Mutations in an antibody Fv against a Penicillium spindle pole body component

The target was a spindle pole body component from Penicillium: MHLLEQFISLRYELIDSLTAWVNNSYFIPPEAMAIVLDKASQDISLYEDLGNGRFYYNCDQIKHILSFASHELRKKQRLTRDILRIMDNLVVRLRQLQIN

The starting Fv, numbered sequentially along each chain, was: VH: EVQLQESGPSLVKPSQTLSLTCSVTGDSNIRNELSWIRKFPGNKLEYMGYIFDERDIYYHPSLKSRISITRDTSKNQHYLQLSSVTTEDTATYYCANNGGRYWGEGTLVTVSA VL: DIVLTQSPATLSVTPGDSVSLSCRASQSVDKFLHWYQQKSHESPRLLIKYISSRLSGIPSRFSGSGSGTDFTLSINSVETEDFGMYFCQQDKTSLVTFGGGTKLEIK

Here is the predicted structure of the unmutated complex.
Amino acid sequence: MHLLEQFISLRYELIDSLTAWVNNSYFIPPEAMAIVLDKASQDISLYEDLGNGRFYYNCDQIKHILSFASHELRKKQRLTRDILRIMDNLVVRLRQLQIN
Amino acid sequence: EVQLQESGPSLVKPSQTLSLTCSVTGDSNIRNELSWIRKFPGNKLEYMGYIFDERDIYYHPSLKSRISITRDTSKNQHYLQLSSVTTEDTATYYCANNGGRYWGEGTLVTVSA
Amino acid sequence: DIVLTQSPATLSVTPGDSVSLSCRASQSVDKFLHWYQQKSHESPRLLIKYISSRLSGIPSRFSGSGSGTDFTLSINSVETEDFGMYFCQQDKTSLVTFGGGTKLEIK
């Protein structure tokens, strides 16, 4: 299924980007990472109906965390311990995100 | 893949400064955020503070006047200093990182005359 | 300070029983509630992060649930290696706090 494969690719790439950025292996400015987070939220909306209501709810939670992370990153303009914690929560939830 | 080990004296006299070192070894892709936690007799855990970098350090308010958390990134070591100790500071001291995914073995520090 | 109140303080069970451990926060911790196990003479072991996300290598008999201020750790069919202390922990703020713990012991 093309949509399922696209979703799996999106999730993988996002996890890798977030992990590399917080580990200082992928250096882009905070405002550019915030744009990545905003784009990711838009992209997840394309796939949130692939699964059941639990999947939709989990996608909605992830979108809220992405938006919050983007806001905090634009506000702080650097990685802080608080932002690292938000990014960690996001990565954990993305890894656990299952269609069924 | 990350290993943490606490080291320092196991016995400290009242009014002295407790000094502990946390040595971090293993996979180098782990961020240098490090926390100190202690466990009192009776199984009570207290989060003492963290260092993320020199601009992002936090101390528990009850310890703020007596605690220092520092690091030496060239040695992969983190340091806890707790001044003016009393017998109430007797506890097992732990370092932990990566949001609590890795913990040291802990070191019992007894404060006694 | 965000106070985490765990109940019961002690839970005596026979292997094979299913149990639920409660953690209540004095104010909302959002999703930033985590569960640890600590056996005698060992360091704390992280079981579950962010309410319900089990760490790699943690048996599926452990599960977490709840939201806001009320949280539960469930152990389906307790095994002998599960006896020990269980702590909830929040890190919504830099003032990280732990619950007082629940001792899971053999009946």

All structures and effects described here were computed from models of the binding interface, not measured.

The first mutant changed VH arginine 31 to serine and VH tyrosine 50 to glutamine. The arginine had hydrogen-bonded to the backbone of target Val22, and the tyrosine had rested against target Arg81. Predicted affinity was far lower than for the starting design, the initial reference. No reliable binding pose emerged, and either loss could have been responsible.

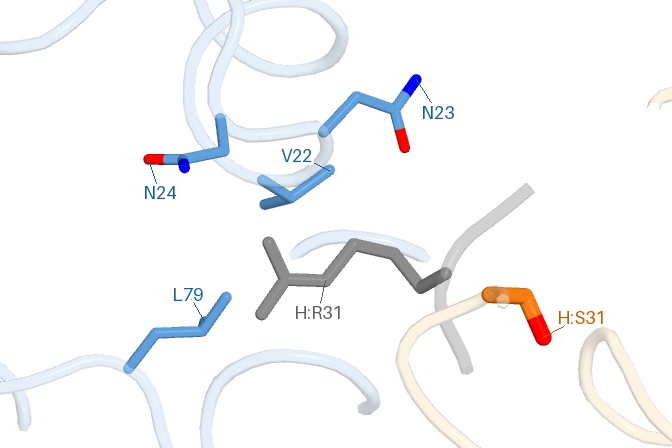
VH arginine 31 (gray) to serine (orange), overlaid on the reference pose, with target Val22, Asn23, Asn24 and Leu79 in blue. Throughout, dashed lines are the polar contacts of just the one model drawn; only those that persist from model to model count as bonds in the text.

The second mutant combined VH aspartate 56 to glutamate with VL tyrosine 50 to valine. The aspartate had bonded to the backbone of target Arg81, while the tyrosine had covered target Asp88, Asn89 and Val92, hydrogen-bonding to Asp88. The calculation strongly disfavored the pair and could not place the Fv with confidence. Valine may have been too small to replace the ring.

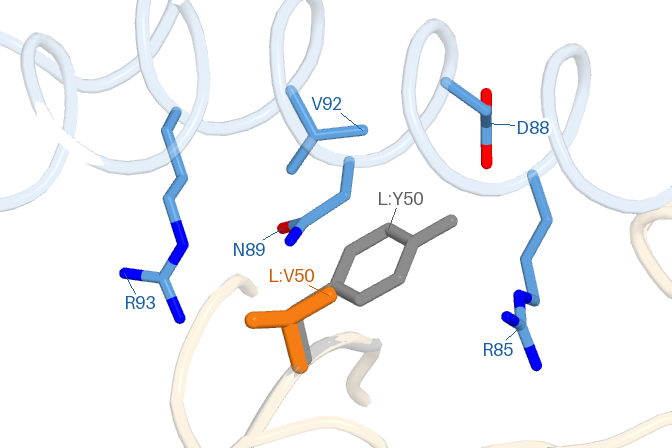
VL tyrosine 50 to valine, overlaid near target Asp88, Asn89 and Val92.

Next came VH tyrosine 50 to glutamate and VL tyrosine 50 to asparagine, at the contacts with target Arg81 and Asp88 respectively. This mutant was expected to be a much weaker binder. Its pose was uncertain, suggesting that at least one ring supplied packing that a smaller polar group could not.

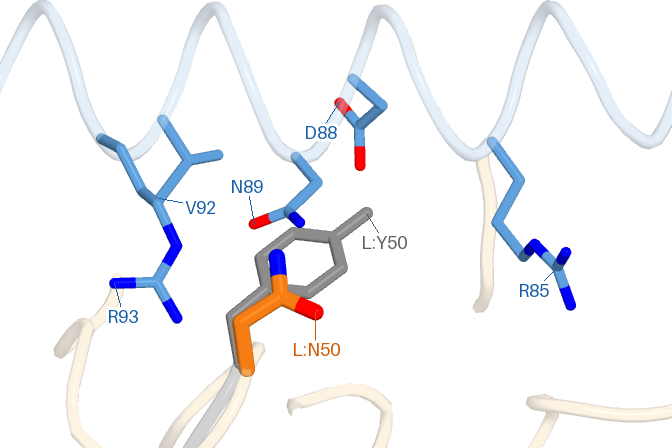
VL tyrosine 50 to asparagine, overlaid near target Asp88, Asn89 and Val92.

VH tyrosine 50 to glutamine was then joined by three VL mutations: lysine 49 to threonine, threonine 93 to glutamate and valine 96 to glutamine. These VL residues had only grazed target Asp88, Arg85 and Arg81, respectively. The set was predicted to weaken binding greatly and gave no dependable pose. Loss of the VH ring was a recurring suspect, though never tested alone.

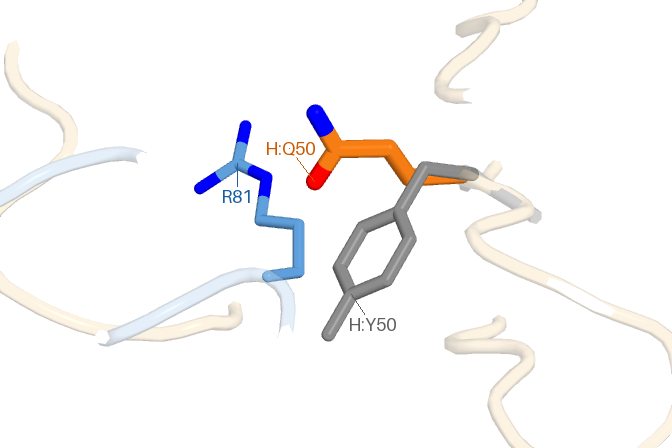
VH tyrosine 50 to glutamine, overlaid beside target Arg81.

The fifth mutant changed VH asparagine 29 to serine and VH arginine 101 to valine. The asparagine had brushed target Asn23, and the arginine had formed a salt bridge with target Asp88. Predicted affinity fell sharply. Without a credible complex, the contacts could not show which mutation mattered.

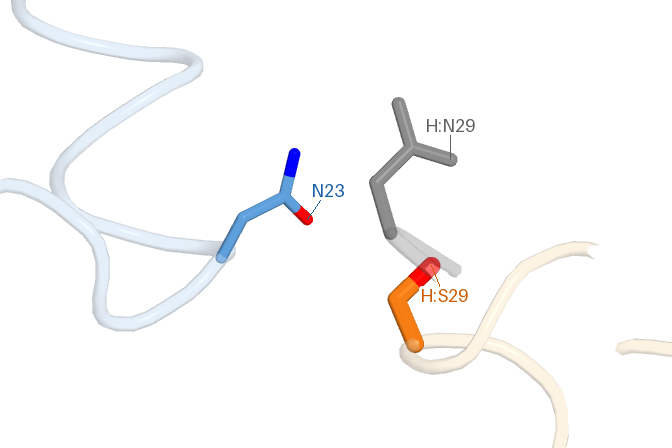
VH asparagine 29 to serine, overlaid beside target Asn23.

VH glutamate 33 to lysine was paired with VL aspartate 91 to glutamate. VH Glu33 had made a salt bridge to target Arg81, and VL Asp91 had held target Arg85 through packing and a backbone hydrogen bond. The mutant was heavily disfavored by the calculation, with no settled pose. A lysine facing arginine plausibly turned attraction into repulsion.

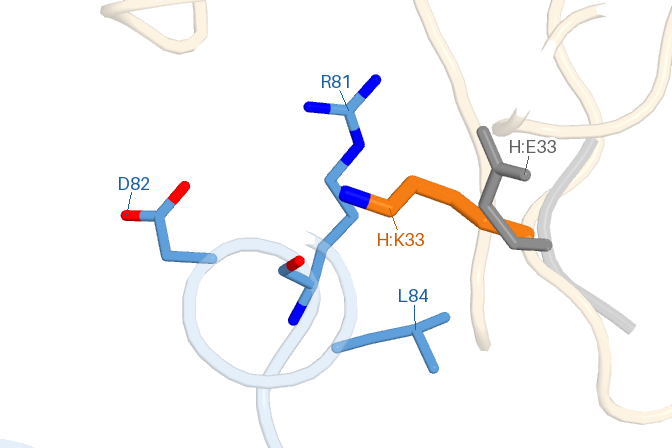
VH glutamate 33 to lysine, overlaid near target Arg81, Asp82 and Leu84.

The seventh mutant changed VH isoleucine 30 to threonine and VL serine 52 to asparagine, two positions without steady target contact. Predicted affinity was higher, and this became the reference. VH Thr30 still made no steady contact, but VL Asn52 hydrogen-bonded to target Gln96. The longer reach of the amide offered the likelier explanation.

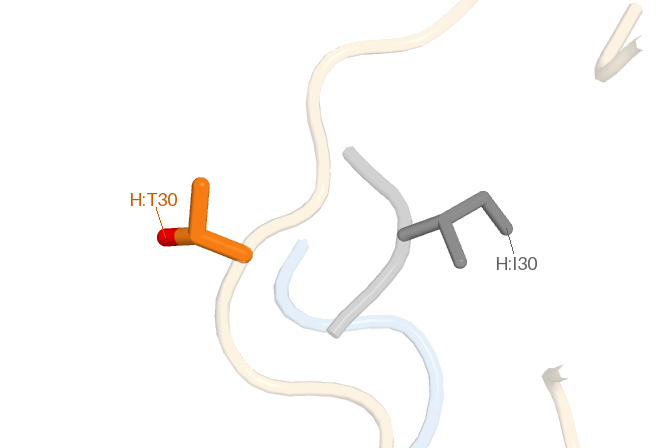
VH isoleucine 30 to threonine, with the earlier Fv overlaid on the mutant's pose and no target residue close enough to draw.

VH asparagine 32 to glycine and VH arginine 55 to leucine followed. The asparagine had lightly touched target Val22 and Leu84, and the arginine had lain against target Arg78. The calculation favored the pair, and both were carried forward. VH Gly32 only skimmed target Leu84, while VH Leu55 kept the packing against target Arg78, probably sparing the interface a repulsion between positive charges.

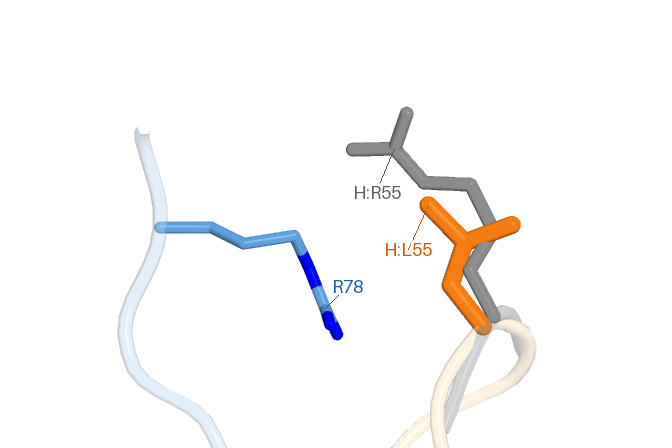
VH arginine 55 to leucine, beside target Arg78.

The ninth mutant changed VL lysine 31 to aspartate and VL serine 53 to phenylalanine. The lysine had leaned on target Arg93, and the serine had scarcely reached target Val92 and Gln96. These mutations were predicted to strengthen binding and entered the reference. VL Asp31 formed a salt bridge with target Arg93 and a hydrogen bond with target Asn89, while the new ring covered Val92 and Gln96. Complementary charge and added packing may both have contributed.

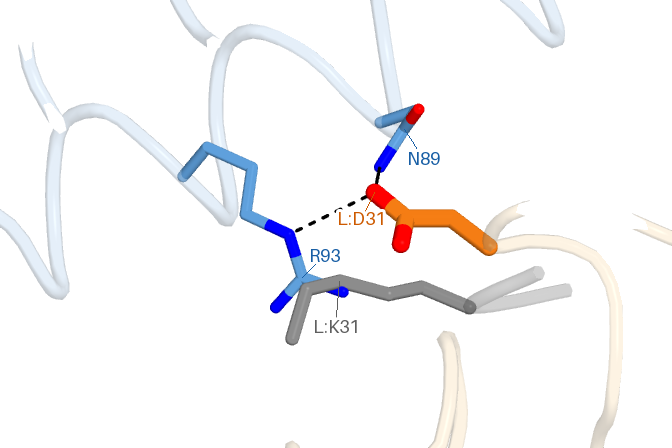
VL lysine 31 to aspartate, with target Asn89 and Arg93.

VH glutamate 33 to histidine and VL aspartate 31 to isoleucine then altered the salt-bridge partners of target Arg81 and Arg93. The result was expected to be a far weaker binder, and it could not be positioned reliably. This basic surface apparently needed one or both acids.

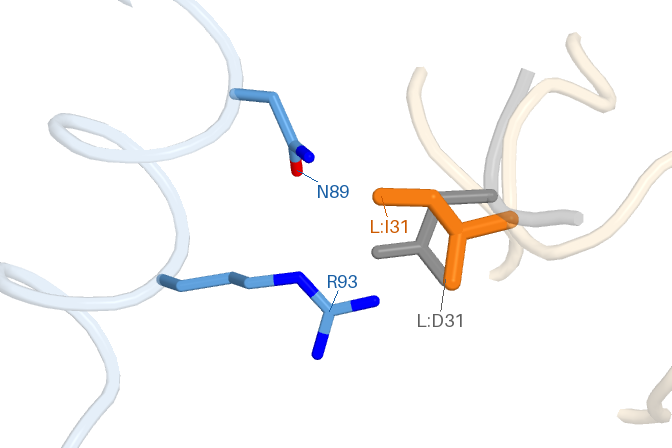
VL aspartate 31 to isoleucine, with target Asn89 and Arg93.

The eleventh mutant changed VH threonine 30 to alanine, VH tyrosine 50 to phenylalanine, VL tyrosine 50 to tryptophan and VL serine 94 to threonine. VH Thr30 had lacked a steady partner, the tyrosines had met target Arg81 and the patch around Asp88, and the serine had grazed target Arg81 and Asp82. Predicted affinity was essentially unchanged, so the reference stood. Both new rings preserved the packing, and VL Thr94 hydrogen-bonded to target Asp82, but the hydrogen bond and salt bridge to target Asp88 disappeared, as did the bond to target Gln96. Gains and losses may have cancelled, with other aromatic rings seemingly tolerated.

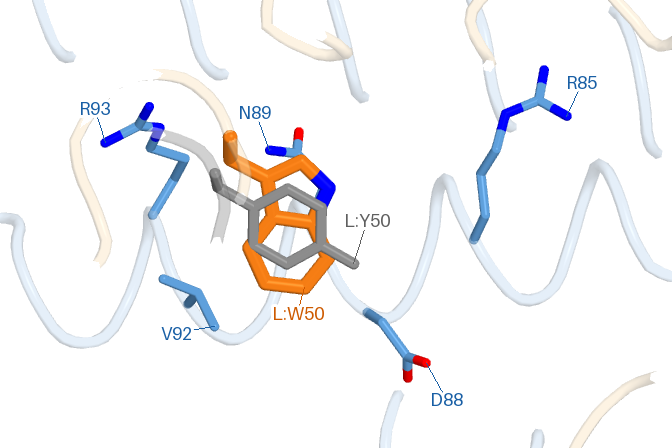
VL tyrosine 50 to tryptophan, with target Asp88, Asn89, Val92 and Arg93.

The next mutant combined VH glycine 32 back to asparagine, VH arginine 101 to glutamate, VL phenylalanine 53 to tyrosine and VL serine 94 to glutamate. On the target, the arginine had paired with Asp88 and the phenylalanine had covered Val92 and Gln96, while the glycine had brushed Leu84 and the serine Arg81 and Asp82. It was favored by the calculation and became the reference. VL Tyr53 retained the packing and VH Asn32 stayed peripheral, while the new glutamates sat near like charges, target Asp88 and Asp82. These contacts did not explain the gain. Elsewhere, VH Glu33 lost its salt bridge to target Arg81, but new packing of VH Arg31 against target Asn24 and Leu79, and of VL Phe32 against target Ile86, may have helped.

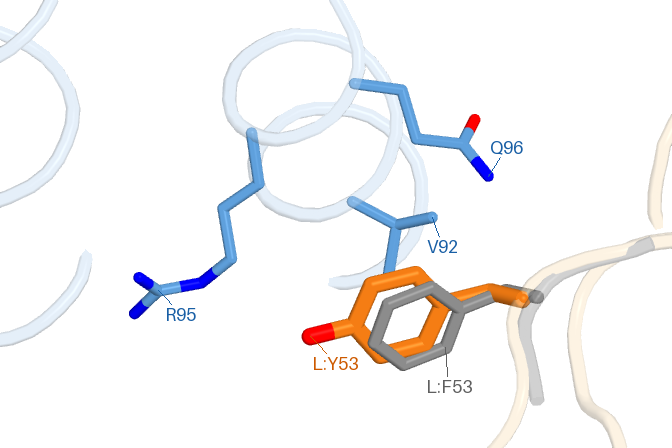
VL phenylalanine 53 to tyrosine, with target Val92, Arg95 and Gln96.

VH tyrosine 50 to aspartate and VL tyrosine 50 to glutamate revisited the rings lying on target Arg81 and along the target helix from Arg85 to Arg93. Predicted affinity was far lower, and no trustworthy pose was found. Even near arginines, negative charge seemed no substitute for aromatic surface.

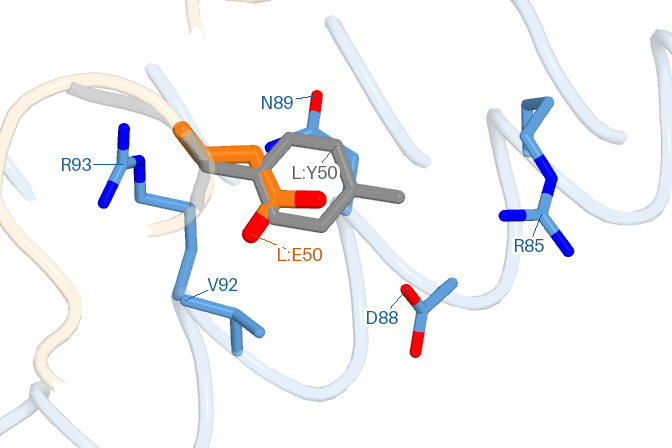
VL tyrosine 50 to glutamate, overlaid near target Arg85, Asp88, Asn89, Val92 and Arg93.

The fourteenth mutant changed VH asparagine 32 to aspartate, VH tyrosine 50 to phenylalanine, VH aspartate 53 to glutamine and VL phenylalanine 32 to alanine. On the target, the old residues had respectively grazed Leu84 and Arg85, rested on Arg81, formed a salt bridge with Arg78, and covered Arg85, Ile86 and Asn89. The calculation disfavored this combination. VH Phe50 kept its packing, but VH Gln53 only brushed target Leu79, and VH Asp32 and VL Ala32 made no steady contact. Losing the VL ring or the salt bridge was the probable cost, although VH Asp56 took over the pairing with target Arg78.

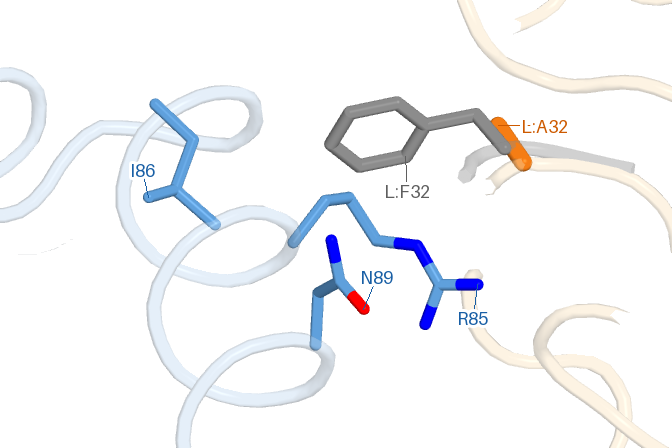
VL phenylalanine 32 to alanine, with target Arg85, Ile86 and Asn89.

Another mutant changed VH asparagine 29 to isoleucine, VH threonine 30 to tyrosine, VL aspartate 31 to arginine and VL asparagine 52 to aspartate. The VH asparagine had hydrogen-bonded to target Val22 and Asn23, and the threonine had skimmed target Asn24. The VL aspartate had engaged target Asn89 and Arg93, and the VL asparagine target Arg93 and Gln96. The mutations were predicted to weaken binding and were not kept. VH Tyr30 gained a backbone bond to target Asn24 and VL Asp52 still reached target Gln96, but VH Ile29 lost contact and VL Arg31 faced target Arg93. Repulsion and missing hydrogen bonds likely outweighed the gains.

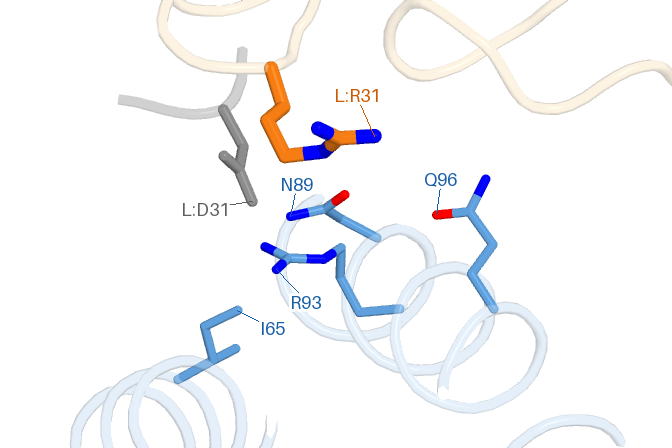
VL aspartate 31 to arginine, with target Ile65, Asn89, Arg93 and Gln96.

The best design was therefore the twelfth mutant, expected to be a far stronger binder than the start. It had acquired VH Thr30, Leu55 and Glu101 and VL Asp31, Asn52, Tyr53 and Glu94: VH: EVQLQESGPSLVKPSQTLSLTCSVTGDSNTRNELSWIRKFPGNKLEYMGYIFDELDIYYHPSLKSRISITRDTSKNQHYLQLSSVTTEDTATYYCANNGGEYWGEGTLVTVSA VL: DIVLTQSPATLSVTPGDSVSLSCRASQSVDDFLHWYQQKSHESPRLLIKYINYRLSGIPSRFSGSGSGTDFTLSINSVETEDFGMYFCQQDKTELVTFGGGTKLEIK

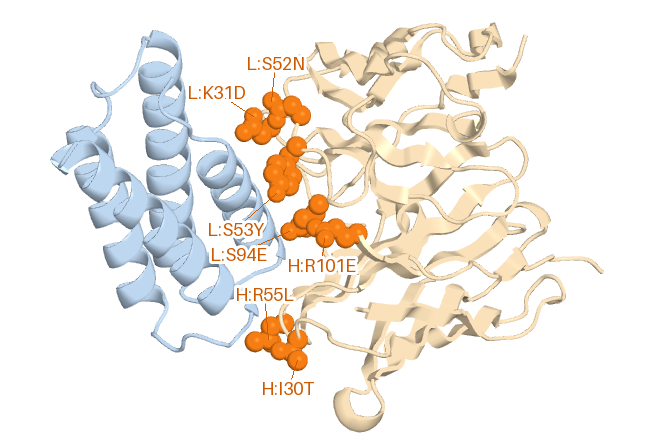
The final complex, with the target pale blue, the Fv pale orange and side chains that differ from the start as orange spheres.

Overall, the predictions favored aromatic packing supported by acids facing the target's arginines, although no mutation was tested alone. Rings were favored at VH 50 against target Arg81, alongside the unvaried VH Phe52, and at VL 32, 50 and 53 along the target helix from Arg85 to Gln96. Acids suited VH 33 near target Arg81 and Arg85, VH 53 near target Arg78, and VL 31 near target Arg93. Asparagines at VH 29 and VL 52 supplied hydrogen bonds to target Asn23 and Gln96, whereas arginine at VH 101 was dispensable. The calculations argued against non-aromatic residues at position 50 of either chain, against removing the acid at VH 33, and against positive charge at VH 55 or VL 31.